Side-chain replacements in a minibinder against a GGDEF domain-containing protein

The target is a GGDEF domain-containing protein, or possibly one domain of it: MSEYRPISQLPWQVTEDEFLEEARGVGPGGACCAFVIDVSIPQSARSGYAALVIAYARADEPVCIQPDGSAILLVRDGGADAGRVVARRILDQMRRLALDQTLHAAVVPIAADPATAMSDARAAAEAAAPGTIPGSGPSPG

The starting design is a minibinder of 76 residues: SSEERIERRIEALMEEAEEKGLSPRAIRFLAAVAFFFRALKEADEDELSPELKEKFYEPLEKILEDFYEEYLKDEQ

The predicted pose of the binder on its target:
């Protein structure tokens, strides 16, 4: 019988330094997707949400987990539009688990500085209504 | 209890998944669900009420049965 080691056994998790290095290589054609866990979820449960984001990410979508359990995912091409497609995919899976109403998401393009994109995506996610993706609805109109 | 039932189910599914050599993606998904369950189980009741825990436990059991149906039942 195998011992449970969920997060240490999940591939595709990268450190913040590794994420930023990868994002610099991708450049302005990429995007950051942030997934921030609702404040109502206790710290002890937050890493589980992060594990699910990792589980639903593709092999070419590196995920960095921040100390509060927030997940930042790198989209390599297609900018914010492709990023919103990726974020929608992940939120739809979370909705199947009834977790989408405690998860906040946002997408920002990588412009000149990946670190800025990471922090901006997180801040936008913190401000977003749960289960939605800013810019996928009324932003153009 | 719901926790005991879910824990036994996860353990059984992990053993069967390893025995049958399921794909890395399937194992990753099951491990993530197991990790989420452990996080809920270990959460302080003052931080996460028993009522809220049960709201997560119900979908977890459904997810585990859906995993079984998708990855393990069709191994005839």
């Amino acid at each position: 019988m195998s011992e449970y080691r969920p997060i240490s056994q999940l591939p595709w998790q990268v450190t913040e330094d590794e994420f930023l290095e990868e994002a610099r290589g991708v450049g302005p054609g990429g995007a950051c997707c942030a997934f921030v866990i609702d404040v109502s979820i206790p710290q002890s449960a937050r890493s589980g949400y992060a594990a699910l984001v990792i589980a639903y990410a593709r092999a070419d979508e590196p995920v960095c987990i921040q100390p509060d359990g927030s997940a930042i995912l790198l989209v390599r091409d297609g900018g914010a539009d492709a990023g919103r497609v990726v974020a929608r995919r992940i939120l739809d899976q979370m909705r199947r688990l009834a977790l989408d109403q405690t998860l906040h998401a946002a997408v920002v393009p990588i412009a000149a500085d990946p670190a800025t994109a990471m922090s901006d995506a997180r801040a936008a996610a913190e401000a977003a209504a749960p289960g939605t993706i800013p810019g996928s609805g009324p932003s153009p109109g | 209890s719901s926790e005991e039932r879910i824990e036994r189910r996860i353990e059984a599914l992990m053993e069967e998944a390893e025995e049958k050599g399921l794909s890395p993606r399937a194992i990753r998904f099951l491990a993530a669900v197991a990790f989420f369950f452990r996080a809920l189980k270990e959460a302080d009741e003052d931080e996460l009420s028993p009522e809220l825990k049960e709201k997560f436990y119900e979908p977890l059991e459904k997810i585990l049965e859906d995993f079984y149906e998708e990855y393990l039942k069709d191994e005839q």

The target site includes a helical surface bearing S47, G48, A51, L52, I54, A55 and Y56, together with R96, L97 and L99. Loops contribute Y4, R5, P11, W12 and the stretch from A57 to E61. All structures and effects on binding described here are computed predictions, not laboratory measurements.

The first design combines R38W and D44E in the binder, and its predicted binding is about the same as the starting design's. Neither original residue touches the target consistently. The tryptophan, on helix 2, reaches target S2, while the loop glutamate finds no partner. An added contact need not be a useful one, and the starting design remains the running best.

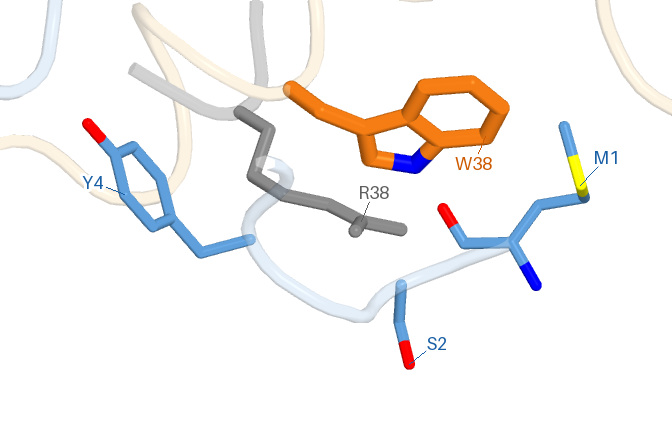
R38W beside target M1, S2 and Y4, with the old side chain gray, the new one orange and target residues blue. Here and below, any dashes link polar atoms that lie close in one sampled model; the text goes by what most predictions agree on, which may be fewer bonds.

F36I with E47D gives a poorer predicted binder and is dropped. In the running best, F36 on helix 2 rests against target G48, L52 and L99, while loop residue E47 meets target P42 and hydrogen-bonds to S44. The new design cannot be placed reliably. Both replacements shorten a contacting side chain, so either could be responsible.

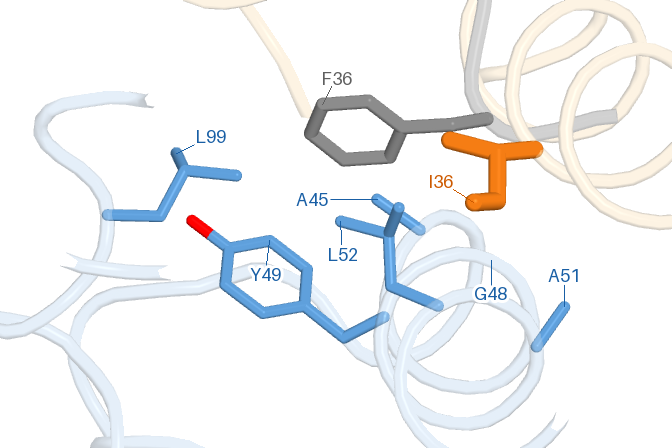
F36I among target G48, A51, L52 and L99.

Pairing R28F with E47D also makes a poorer predicted binder. Binder R28, on helix 2, lies against target W12, and arginine can pair favorably with an aromatic ring. The altered complex is too uncertain to show what phenylalanine does. Since E47D recurs, the blame cannot be assigned, and neither replacement is kept.

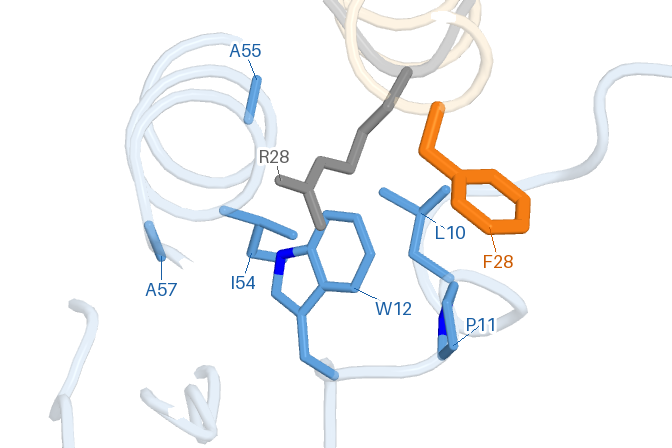
R28F near target W12, I54 and A55.

F29V alone leaves predicted binding essentially unchanged. The helix 2 phenylalanine leans on target Y56, whereas valine only grazes target A55. Meanwhile binder R28 gains a hydrogen bond to the target A55 backbone and binder F56 meets target I41, which may offset the lost ring contact. F29 stays.

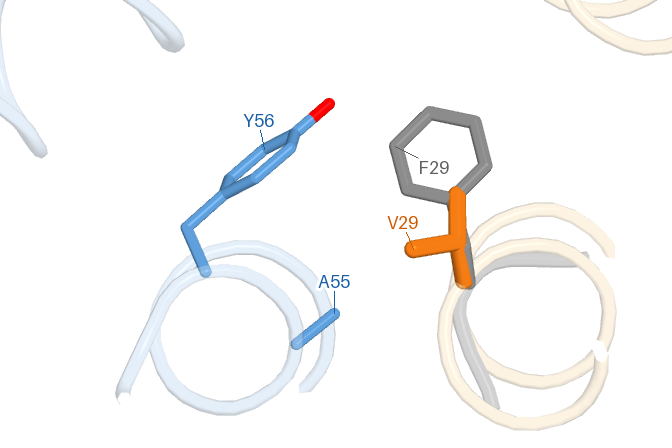
F29V beside target A55 and Y56.

With E18K, R25Q and R38E, the design is a better predicted binder and becomes the running best. Position 18 on helix 1 has no lasting contact before or after. On helix 2, where neither arginine had a steady partner, Q25 brushes target A57, R58 and A59, and E38 forms a salt bridge with target R5. Binder A32 loses its contact with target A51. Exchanging a like charge for an opposite one near R5 is a plausible source of the gain, though it is not isolated.

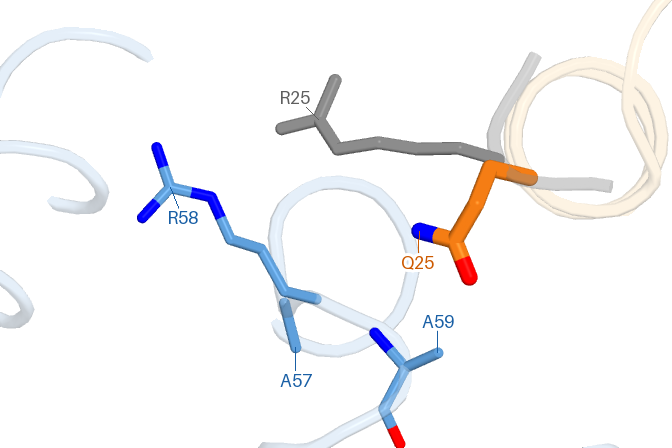
R25Q near target A57, R58 and A59, with the old binder superimposed on the new pose.

E15R together with A31G yields a better predicted binder, and both are carried forward. Position 15 on helix 1 engages the target in neither form, while glycine at 31 on helix 2 touches target W12 more lightly than alanine did. Binder R28 now lies against target I54 and trades a backbone hydrogen bond there for one at target R58, and binder F56 gains target L97. The benefit may come from this resettling of the interface.

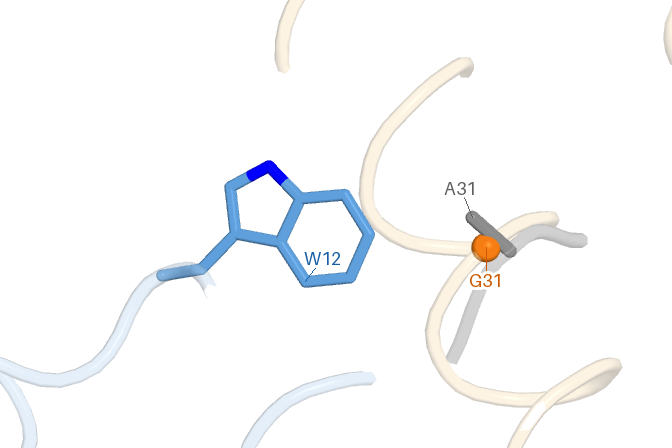
A31G next to target W12.

The design carrying A32E, F35V and E47Y is a much poorer predicted binder and is set aside. In the running best, A32 sits against target A55, F35 spans target R5, Q9, L10, S47 and A51, and E47 hydrogen-bonds to target S44. No dependable complex emerges afterward. A charge crowded against a nonpolar surface, the loss of a broad ring and a disturbed hydrogen bond are all possible causes.

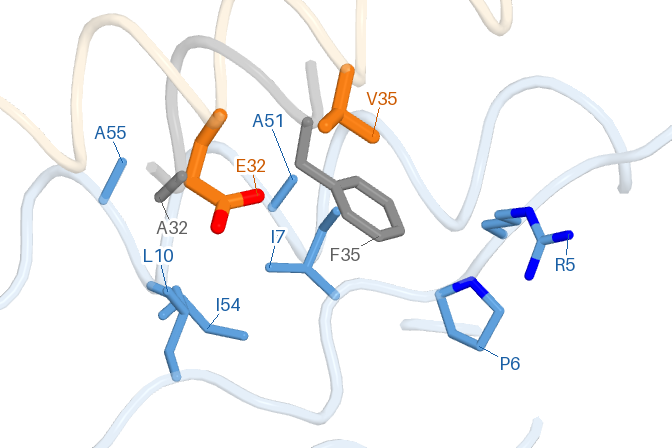
F35V and A32E among target R5, L10, A51 and A55.

I63A by itself produces a much poorer predicted binder. The isoleucine on helix 3 presses against target R96 and L97, but alanine hardly reaches L97. Helix 2 is affected too: binder R28 loses its bond to the target R58 backbone, and binder A32 and F36 lose target A55 and L97, respectively. The bulk of I63 appears to help seat the whole binder, and it is retained.

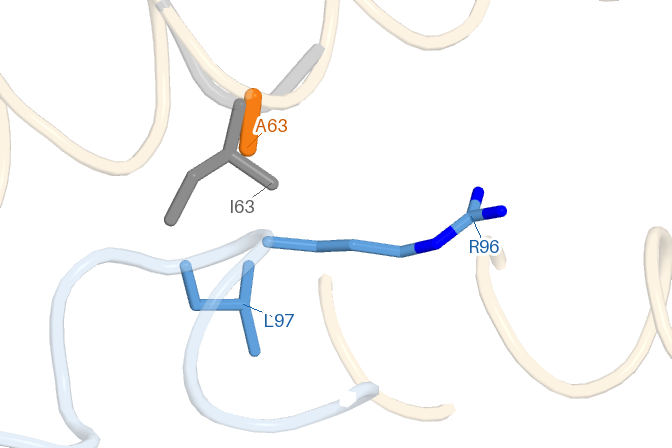
I63A beside target R96 and L97, with the old binder superimposed on the new pose.

Combining R28V, F35N and F36Y gives a far poorer predicted binder, which is discarded. Its position on the target is unresolved, so only the old contacts offer clues. Valine cannot reproduce the hydrogen bonds from binder R28 to the backbone of target A57 and R58. Asparagine replaces a widely contacting ring with a small polar group, and tyrosine adds a hydroxyl where binder F36 meets target L52, L97 and L99. Any of these could be costly.

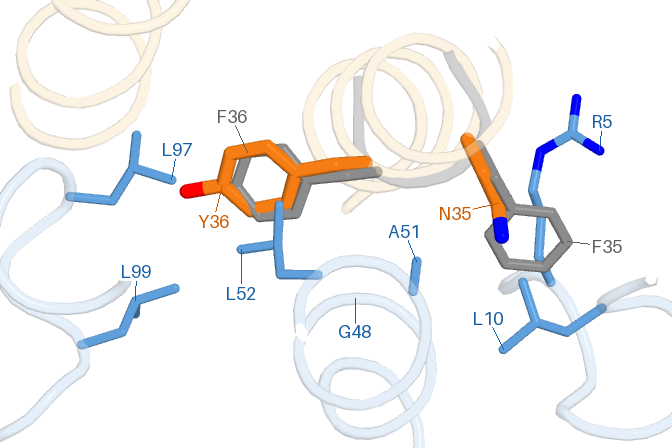
F36Y and F35N near target L10, A51, L52 and L97, with the variant superimposed on the earlier design's pose.

A32G and A39I, both on helix 2, make a better predicted binder and pass into the running best. Alanine 32 rested on target A55, whereas glycine lightly touches target W12, A51, L52 and A55. Alanine 39 only skimmed target R5 and S47, whereas isoleucine settles against R5. Binder R28 also regains its hydrogen bond to the target I54 backbone. Less bulk at one point and more at another may fit the helix to the surface, but the contributions cannot be separated.

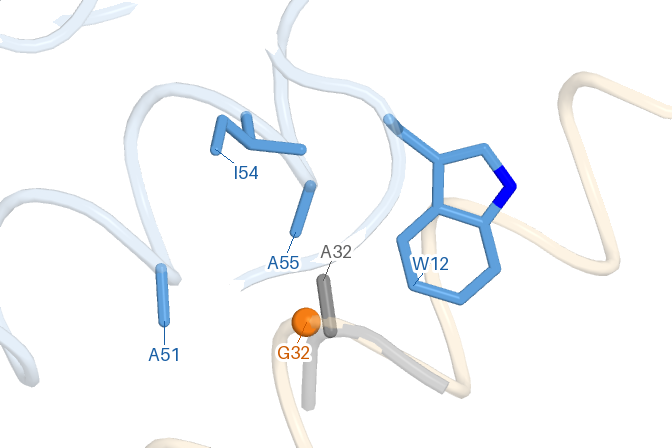
A32G facing target W12, A51, I54 and A55.

E38D is about as good a predicted binder as the running best. Aspartate keeps both the packing and the salt bridge with target R5, suggesting that charge matters more here than side-chain length. The binder keeps E38.

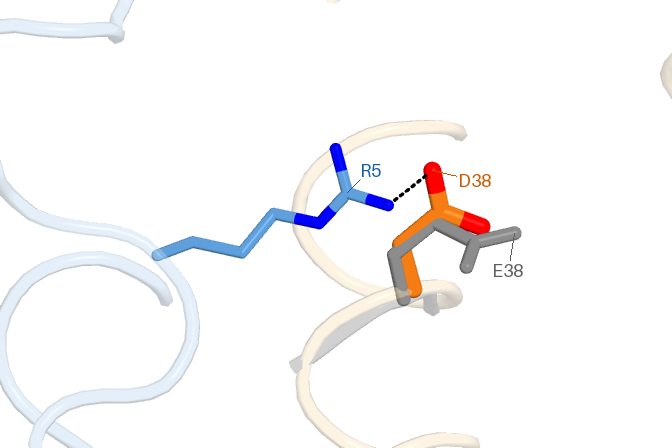
E38D beside target R5.

G31D gives a better predicted binder and is adopted. Where glycine made only glancing contact with target W12, aspartate fits against target P11 and W12 and hydrogen-bonds to W12. Binder P24 and I27 also come to rest on that tryptophan. This lone replacement earns the credit, probably because tryptophan offers a hydrogen-bond donor as well as a nonpolar face, and the binder can now use both.

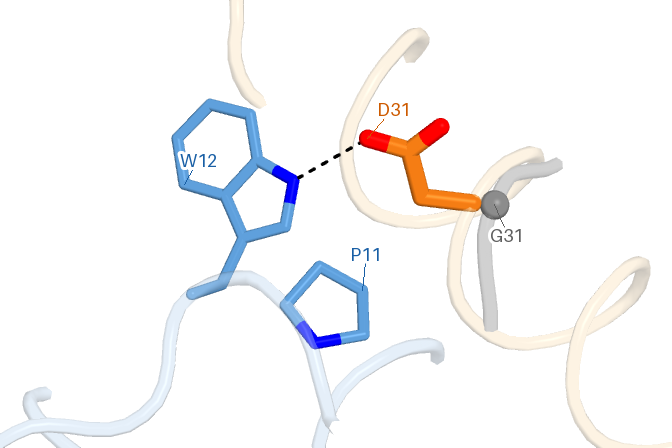
G31D beside target P11 and W12.

R28K with P59A is a much poorer predicted binder and is not kept. Lysine preserves the contacts with target W12 and I54 but lacks arginine's hydrogen bond to the target E61 backbone. On helix 3, alanine touches target L97 as proline did. Binder P24 and I27 lose target W12 and binder F35 loses target S47, although binder F56 gains target Y49. These scattered changes suggest a shift in how the binder sits.

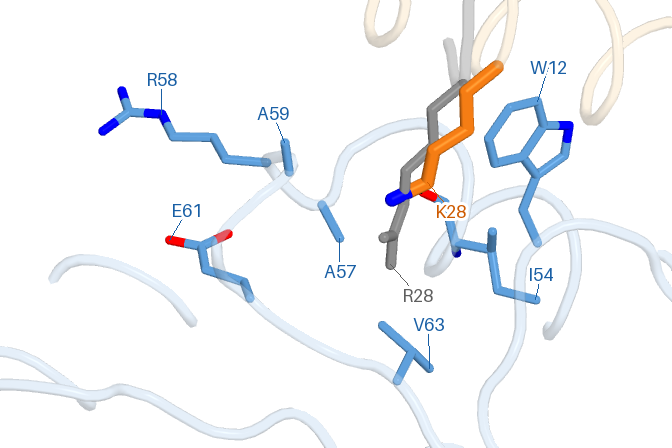
R28K among target W12, I54, A57 and E61.

V33I, F37Y and L48V together make a far poorer predicted binder, leaving the running best unchanged. On helix 2, position 33 extends its faint contact from target A55 to L52 and Y56 as well. Binder position 37 and loop position 48 have no stable target partner in either design, and binder I39 gains target G48. The contacts do not explain so large a decline.

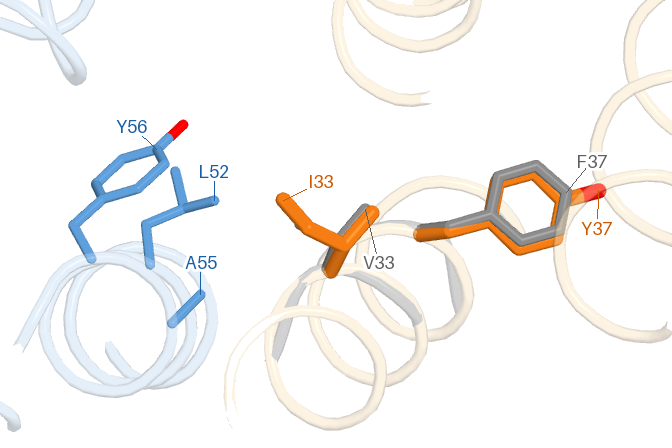
V33I and F37Y near target L52, A55 and Y56.

F29M plus D66L also gives a much poorer predicted binder and is dropped. Before the change, binder F29 covers target A55 and Y56, and D66 on helix 3 forms a salt bridge with target R96. Afterward the binding arrangement is uncertain. Valine was tolerated at 29 in an earlier background, so suspicion leans toward the lost charge at 66, without clearing methionine.

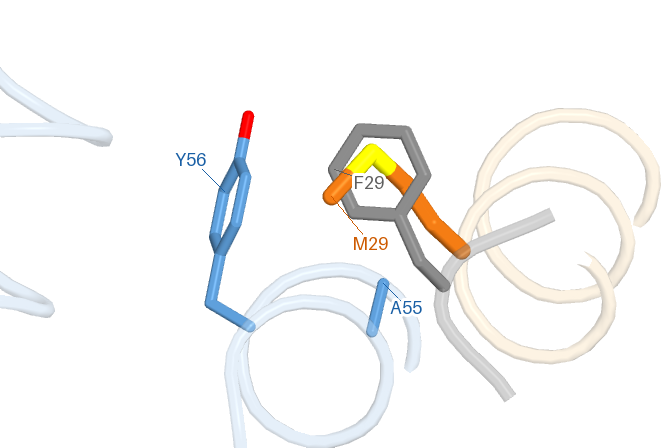
F29M next to target A55 and Y56.

R28K on its own leaves predicted binding about level, and arginine stays. Lysine still lies against target W12 and I54 and bonds to the I54 backbone, with the target A57 backbone replacing that of E61 as a partner. Either long, positive side chain seems to serve. The earlier decline with R28K and P59A therefore points to P59A, alone or in combination.

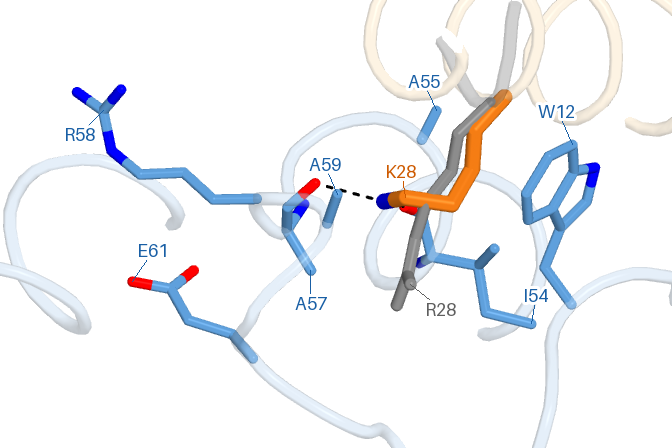
R28K near target W12, I54, A55, A57 and E61.

The design with Q25Y and R28V is a far poorer predicted binder and is set aside. Binder Q25 had rested on target R58 and hydrogen-bonded to the A59 backbone, while binder R28 bonded to the backbone of target I54 and E61. There is no trustworthy placement for the new design. Valine has no side-chain donor and tyrosine has a different reach from glutamine, so both may loosen the hold on this stretch of backbone.

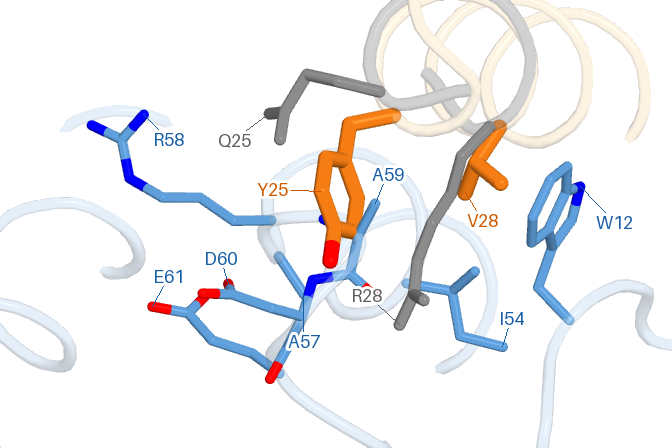
R28V and Q25Y near target W12, I54, R58, A59 and E61.

P24L, R28A and E38L yield a much poorer predicted binder, and none is kept. In the running best, P24 and R28 both touch target W12, and E38 pairs with target R5. The new complex is too uncertain to read, but alanine cannot supply arginine's hydrogen bonds and leucine cannot form a salt bridge, so helix 2 may lose its grip toward both ends.

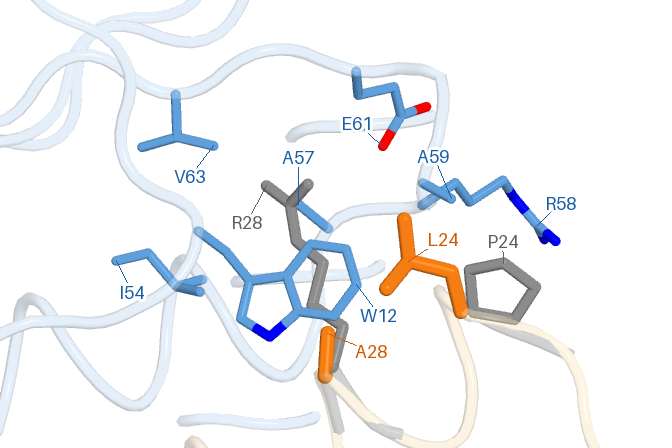
R28A and P24L near target W12, I54, R58 and E61.

The best design overall is the one completed by G31D. Relative to the start it carries E15R, E18K, R25Q, A31D, A32G, R38E and A39I, and it is a far better predicted binder with a confidently modelled interface.

Its sequence is: SSEERIERRIEALMREAKEKGLSPQAIRFLDGVAFFFEILKEADEDELSPELKEKFYEPLEKILEDFYEEYLKDEQ

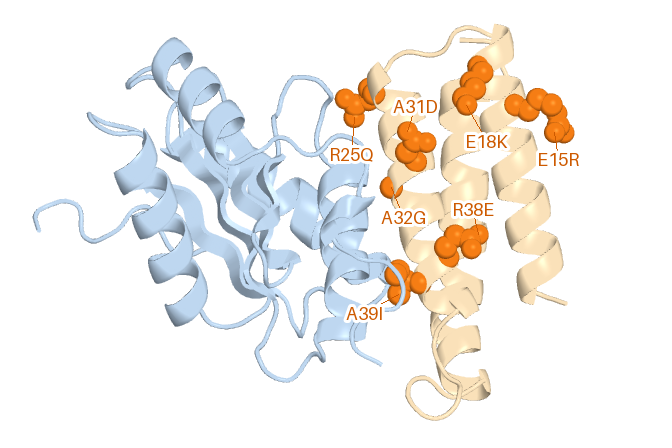
The whole final complex, with the target pale blue, the binder pale orange and side chains that differ from the start as orange spheres.

The predictions favor a binder whose helix 2 carries most of the interface. Around target W12, they favor aspartate at binder position 31 and a long, positive side chain at 28, arginine or lysine, that also reaches the target backbone. Binder P24, Q25 and I27 complete this patch. In the middle, the preferred design has phenylalanines at 35 and 36 and glycine at 32. Toward target R5, it has an acidic residue at 38 and isoleucine at 39, with binder E42 adding a salt bridge. Support for most of these choices comes from grouped replacements or modelled contacts alone.

On helix 3, the predictions favor a bulky nonpolar residue at 63 against target R96 and L97 and, less certainly, proline at 59 and an acid at 66. The clearest thing to avoid is trimming binder I63 to alanine. Designs that remove the positive charge at 28 or replace F35 or F36 are also consistently poorer predicted binders, although each of those changes comes with others.